# Reshaping a minibinder against a bacterial DUF2914 domain-containing protein

The target, a bacterial DUF2914 domain-containing protein, had this sequence: MSGAQDESQSGQAAGEQLFQVARLVIAGSIDNLEPVGIVDAFAASTEKVYCFLEANQIREDTTASFVWYHGETKMAAVDLPLRQGARWRTYSSKKLGGKTGDWRVEIQDAEGNVLEVVGFTVE

The starting minibinder, 69 residues long, had this one: RLVFRVRISNRAASRRFEERYLRRLRSARNREEFQRLYQEAVEAMQDLADEMEERGDGPVTLEFEFEEE

The two are predicted to dock like this:
């Protein structure tokens, strides 16, 4: 009776993630692929903000979707690539257009699962 | 060597990417230079998309991915 020698892997892959979120932050700028000025609040005069992601344990080349919301309104979505490996850093940016209130960015995997969310306010 | 694909849902924005970034990305000398140029291009295209949305010409979707040949 041969055992299920290849079943130790998650054969039931429902909910399986291709990457893990190691860092997800909002920042005022990016310098040399690292966030600078990590905050969760900006003045209404702020022109542009950055959402920085460090992914790790990336099982295969894939994408992360950065989905920007102002309140409940989807303002933008951008798919950015993640290279298979131990870690990958990437970021998305958004001009705020003078829109005050609550903002957030959802990180979604290639299947549309929301893996993590980071929020900020503009006042 | 990285092969990549870019899909931009607006023709003018797509042309801007092709004019400003495509050759530079394809000529990158190493992965670090490629990644810097790629993120520069992504940011520039997001700025353009934001400007177009402010004018009432949006939304513009941006899809970037690595592609294996």
């Amino acid at each position: 009776m041969s055992g299920a020698q290849d079943e130790s892997q998650s054969g039931q892959a429902a909910g399986e993630q291709l990457f893990q979120v190691a860092r997800l932050v909002i920042a005022g700028s990016i310098d040399n692929l690292e966030p600078v000025g990590i905050v969760d609040a900006f003045a209404a005069s702020t022109e542009k903000v950055y959402c920085f992601l460090e992914a790790n344990q990336i099982r295969e080349d894939t994408t992360a979707s950065f989905v920007w919301y102002h309140g409940e309104t989807k303002m933008a979505a951008v798919d950015l690539p993640l290279r298979q490996g131990a870690r990958w850093r990437t970021y998305s940016s958004k001009k705020l257009g003078g829109k005050t209130g609550d903002w957030r960015v959802e990180i979604q995997d290639a299947e549309g699962n929301v893996l993590e969310v980071v929020g900020f306010t503009v006042e | 060597r990285l092969v990549f694909r870019v899909r931009i849902s607006n023709r003018a924005a797509s042309r801007r990417f092709e004019e400003r970034y495509l050759r530079r990305l394809r000529s990158a000398r190493n992965r670090e230079e490629f990644q810097r140029l790629y993120q520069e291009a992504v940011e520039a295209m997001q700025d353009l998309a934001d400007e177009m949305e402010e004018r009432g010409d949006g939304p513009v979707t941006l899809e970037f991915e690595f592609e294996e040949e």

The site lay mostly on the target's strands. The binder's second helix ran from target Trp88 toward a basic patch of Lys48, Lys94 and Lys95. Its second strand paired with the backbone of target Asp79, beside the target's nonpolar Val78, Leu80 and Pro81.

Each round mutated the current lead, initially the starting design, and was judged against it. All structures and effects on binding were computed, and none was tested by experiment.

## Round 1: Glu65Tyr

Binder Glu65, on the second strand, only grazed target Thr63 and Pro81. With tyrosine there, the design ranked about the same, and the mutation was not kept. The ring merely brushed target Pro81, suggesting that this position had little to grip.

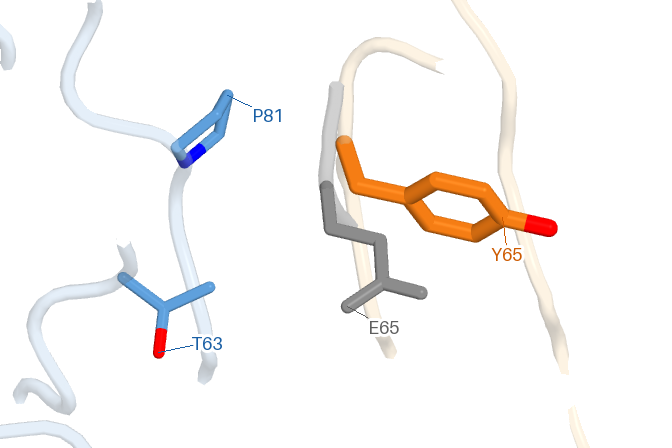
Glu65Tyr beside target Thr63 and Pro81, with the old side chain gray, the new one orange and target residues blue. These views use one predicted model apiece and draw its polar contacts as dashes; the text goes by what most predictions agree on, which may be fewer bonds.

## Round 2: Glu53Trp

On the binder's second helix, tryptophan replaced Glu53, which lay just within reach of target Met75. Predicted affinity was lower. The indole did rest against that methionine, but a bulky aromatic may have been a poor match for a spot near charged target Lys94.

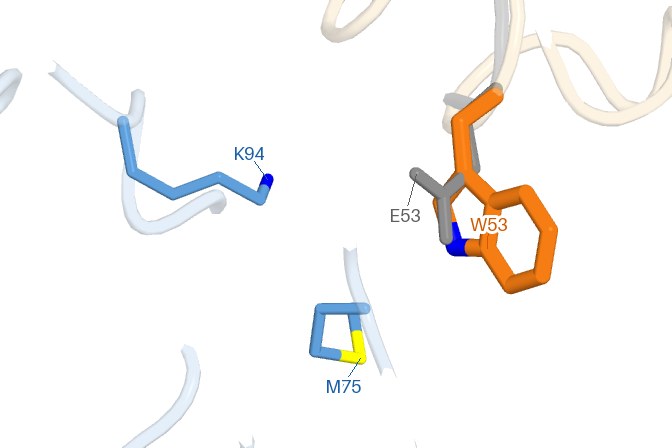
Glu53Trp with target Met75 and Lys94.

## Round 3: Gln35Met/Gln46Thr

Two binder helix glutamines changed together. Gln35 had touched target Leu33 and Trp88 and hydrogen-bonded to the Arg89 backbone, while Gln46 had touched target Val78 and bonded to Ser92 and the Ser93 backbone. The pair brought a large predicted loss, and the binder could no longer be placed reliably. Methionine lacks the amide and threonine is shorter, so lost hydrogen bonds were a plausible cause, though neither mutation was isolated.

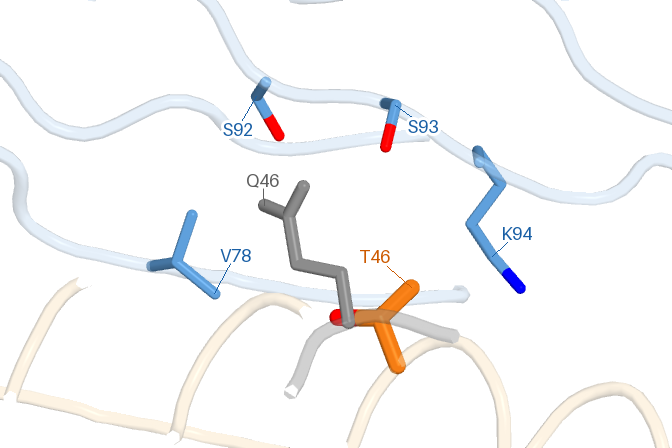
Gln46Thr with target Val78, Ser92, Ser93 and Lys94.

## Round 4: Arg31Glu/Glu53Gln

These mutations sat at opposite ends of the same helix, where binder Arg31 held a positive charge near target Arg83 and binder Glu53 skimmed target Met75. The design ranked higher and became the current lead.

Glu31 formed a salt bridge with target Arg83 and touched Trp88. Gln53 hydrogen-bonded to the target's Met75 backbone and Lys94. Turning repulsion into attraction probably helped, and an amide can donate a hydrogen bond to a backbone carbonyl where a carboxylate cannot. The credit could not be divided between them.

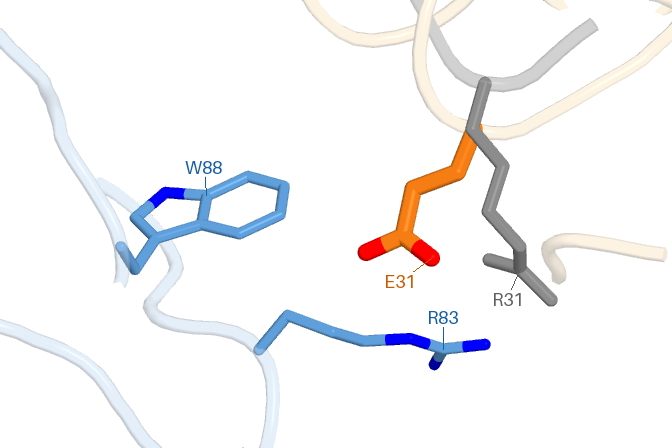
Arg31Glu with target Arg83 and Trp88.

## Round 5: Leu2Glu

Leu2, in a binder loop, made glancing contact with target Arg83. Its replacement by glutamate was computed to be unfavorable, despite a new salt bridge to that arginine. Binder Glu31 already paired with it in the current lead, so a second acid may have added too little to repay the cost of shedding water.

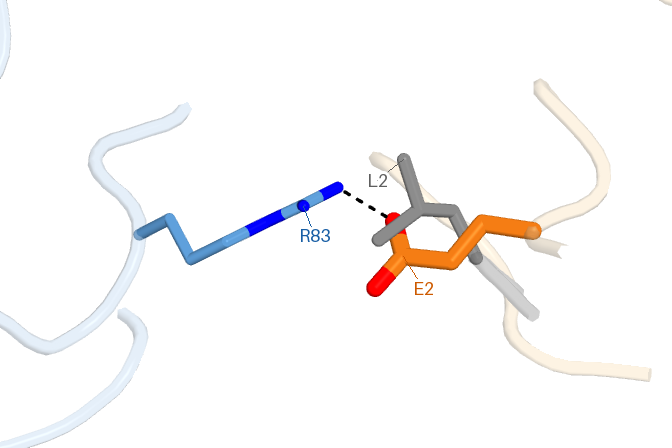
Leu2Glu with target Arg83.

## Round 6: Gln35Asp/Gln39Ile

Binder Gln35 lay against target Leu33 and Trp88 and bonded to the Arg89 backbone. One helical turn along, binder Gln39 hydrogen-bonded to target Thr90 and the Tyr91 backbone. With aspartate and isoleucine in their places, predicted affinity was far lower, and no trustworthy binding arrangement emerged. Neither new side chain donates hydrogen bonds, which may have left this stretch of helix unanchored.

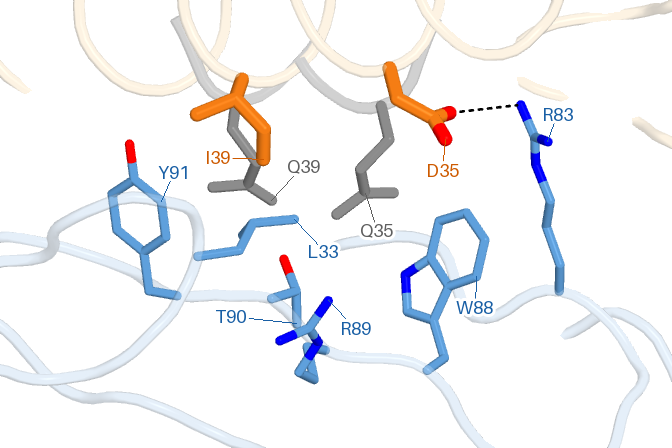
Gln35Asp/Gln39Ile with target Leu33, Trp88, Arg89, Thr90 and Tyr91.

## Round 7: Tyr38Phe

This mutation removed the hydroxyl from binder Tyr38, a helix residue lying against target Leu80 and Pro81. The result was a predicted gain, and Phe38 joined Glu31 and Gln53 in the current lead. The ring still met target Pro81, and no new contact explained the improvement. Perhaps this nonpolar patch had been an awkward place to bury a hydroxyl.

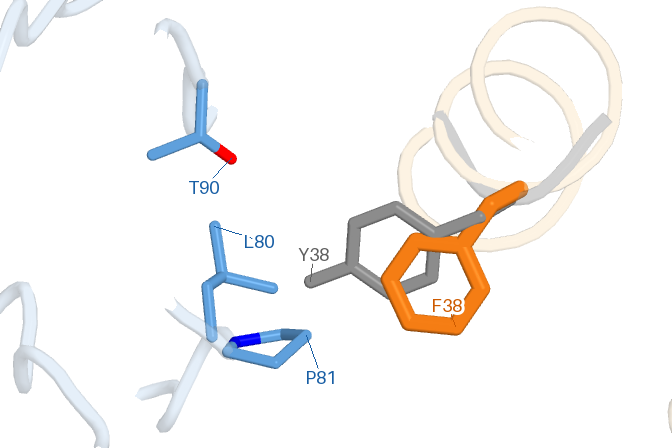
Tyr38Phe with target Leu80, Pro81 and Thr90.

## Round 8: Asp50Glu/Glu65Ala

In the helix, binder Asp50 formed a salt bridge with target Lys94 and bonded to the Lys95 backbone, while binder Glu65 hardly reached target Thr63 and Pro81. Lengthening the first and trimming the second made the design rank lower.

Glu50 kept both polar links and Ala65 stayed peripheral, but binder Gln53 lost its hydrogen bonds to target Met75 and Lys94. The longer acid may have disturbed its neighbor, although a cost from the alanine could not be excluded.

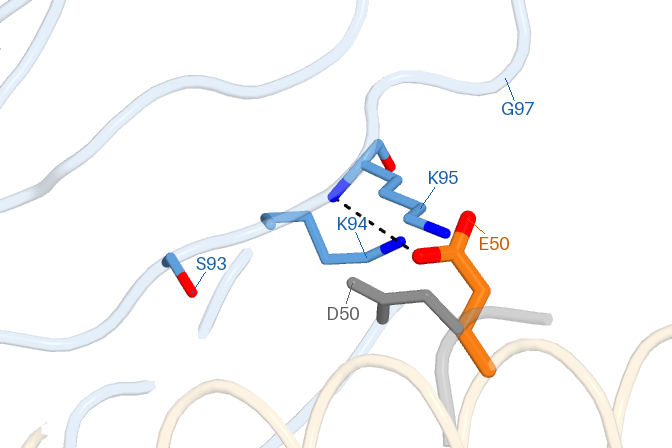
Asp50Glu with target Ser93, Lys94, Lys95 and Gly97.

## Round 9: Phe66Leu

On the binder's second strand, Phe66 nestled among target Pro81, Leu82, Arg83 and Trp88. Leucine in its place produced a predicted loss. Of those partners it retained only Pro81, so the smaller side chain probably left the site underfilled, and contacts gained elsewhere did not compensate.

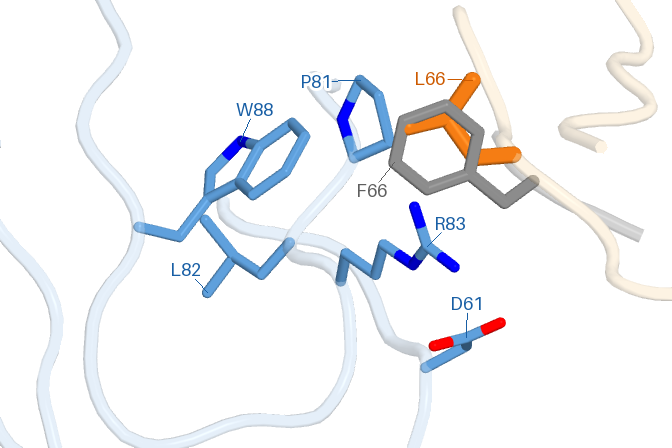
Phe66Leu with target Pro81, Leu82, Arg83 and Trp88.

## Round 10: Phe64Lys

Lysine replaced binder Phe64, a strand residue that covered target Val78 and paired with the Asp79 backbone. The design ranked far lower. The binder shifted, Lys64 found no lasting partner, and binder Leu62 also lost its backbone bond to target Asp79. A charge facing this nonpolar surface likely destabilized the strand pairing.

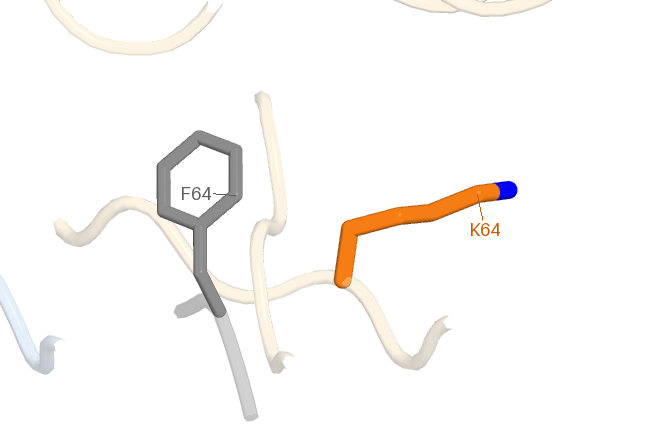
Phe64Lys, with the old binder laid onto the new pose and no target residue near enough to draw.

## Round 11: Leu2Tyr/Leu62His

Binder Leu2 leaned on target Arg83 from its loop, and binder Leu62, on the strand, touched target Val78 and paired with the Asp79 backbone. Replacing both was computed to be strongly unfavorable.

Tyr2 added a hydrogen bond to target Arg83, but binder Phe66 lost contact with that arginine and target Leu82. His62 kept the backbone bond while losing target Val78. Looser nonpolar packing seemed the likely cost, and either mutation could have contributed.

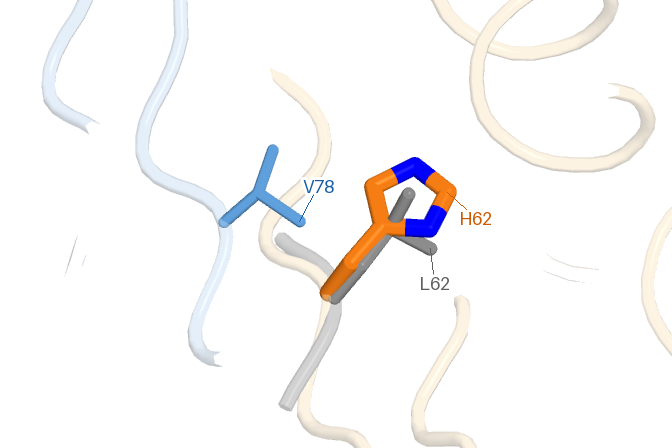
Leu62His with target Val78.

## Round 12: Asp57Gly/Pro59Val

Neither Asp57 nor Pro59, both in a binder loop, consistently touched the target. With glycine and valine there, predicted affinity was essentially unchanged, and the current lead stood. Gly57 remained unengaged, while Val59 reached target Lys74 and Ala76 and binder Val60 paired with the target's Met75 backbone. Contacts lost by binder Leu62 and Phe66 may have offset these additions.

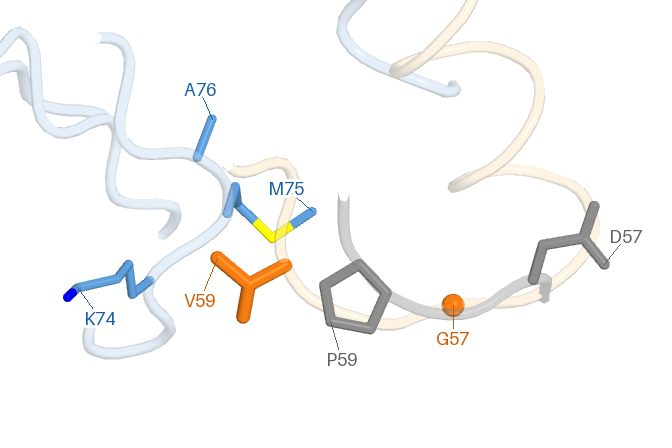
Asp57Gly/Pro59Val with target Lys74, Met75 and Ala76.

## Round 13: Gln35Tyr

Binder Gln35, which touched target Leu33 and Trp88 and bonded to the Arg89 backbone, now changed alone to tyrosine. The design ranked about level with the current lead and was not adopted. Tyrosine reproduced those contacts, suggesting that the position could accept another side chain able both to pack and to reach the backbone with a hydrogen bond.

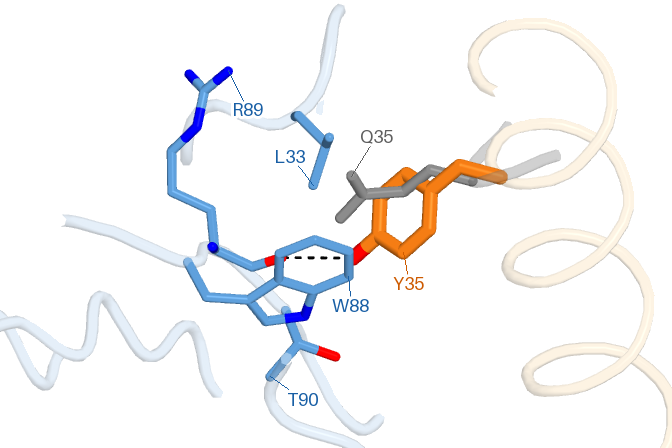
Gln35Tyr with target Leu33, Trp88, Arg89 and Thr90.

## Round 14: Glu43Leu

Midway along the helix, binder Glu43 formed a salt bridge with target Lys48 and a hydrogen bond with target Tyr50. Leucine lowered the predicted affinity. It lay against target Tyr50 and Tyr91, but nonpolar contact apparently could not replace the polar links.

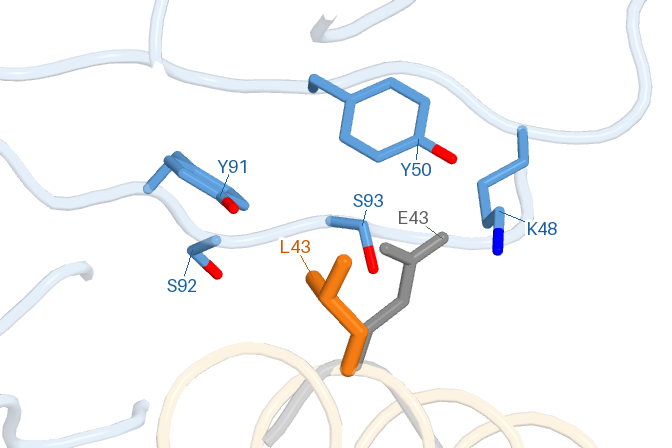
Glu43Leu with target Lys48, Tyr50 and Tyr91.

## Round 15: Pro59Val/Phe66Leu

This round combined mutations at binder Pro59, which had no regular target partner, and Phe66, which sat among target Pro81, Leu82, Arg83 and Trp88. The pair was computed to be roughly neutral and was not carried forward. Leu66 again kept only target Pro81, and Val59 again met target Lys74 and Ala76. Since Phe66Leu alone had ranked lower, the valine appeared to compensate.

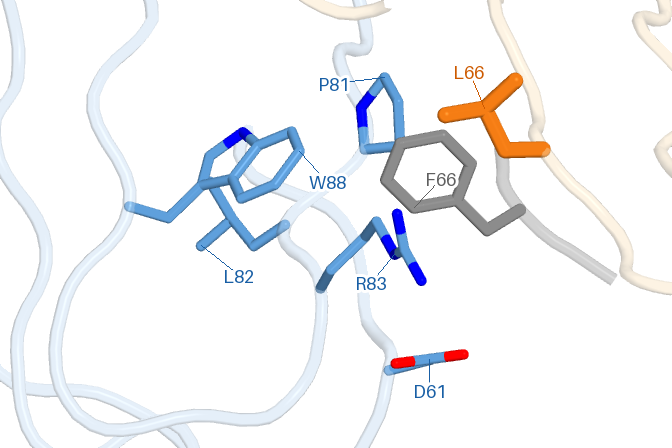
Phe66Leu with target Asp61, Pro81, Leu82, Arg83 and Trp88.

## Round 16: Gln46Phe/Phe64Ile

From the helix, binder Gln46 hydrogen-bonded to target Ser92 and the Ser93 backbone. From the strand, binder Phe64 met target Val78 and paired with Asp79. Changing them to phenylalanine and isoleucine caused a large predicted loss and left the binder's placement uncertain. A phenyl ring cannot supply the amide's bonds, and isoleucine may have fitted the strand contact poorly, but their effects could not be separated.

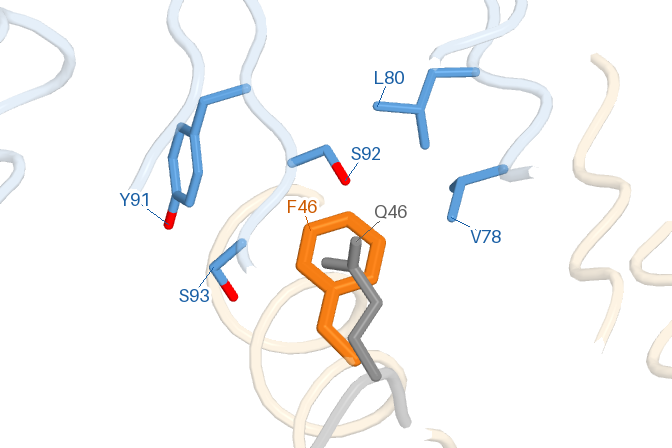
Gln46Phe with target Val78, Leu80, Tyr91, Ser92 and Ser93.

## The final design: Arg31Glu/Tyr38Phe/Glu53Gln

The best design came from round 7 and ranked far higher than the start, with a confidently predicted interface. Its sequence was: RLVFRVRISNRAASRRFEERYLRRLRSARNEEEFQRLFQEAVEAMQDLADEMQERGDGPVTLEFEFEEE

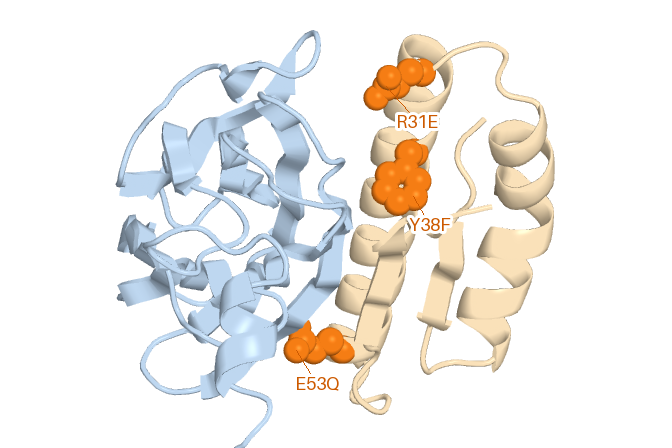
The final complex, with the target pale blue, the binder pale orange and the Arg31Glu/Tyr38Phe/Glu53Gln side chains as orange spheres.

## What this target wanted from a binder

The predictions favored a nonpolar center, with binder Phe38, Val42, Leu62 and Phe64 over target Val78, Leu80 and Pro81, a strand paired with target Asp79, and a full aromatic ring at binder position 66.

Along the binder helix, they favored hydrogen-bonding side chains at 35, 39 and 46 that could reach the target backbone. Glutamine served at each, and tyrosine was tolerated at 35. Binder acids at 43, 47, 50 and 51 matched the target's lysines. An acid at 31, facing target Arg83, and an amide at 53 were favored as a pair.

The predictions argued against a charge at binder position 64, a second acid for target Arg83 at position 2, leucine at 43, tryptophan at 53, and paired mutations that stripped the helix of its backbone-binding amides. A new contact alone was often not enough for a predicted gain, particularly when it displaced a well-matched one.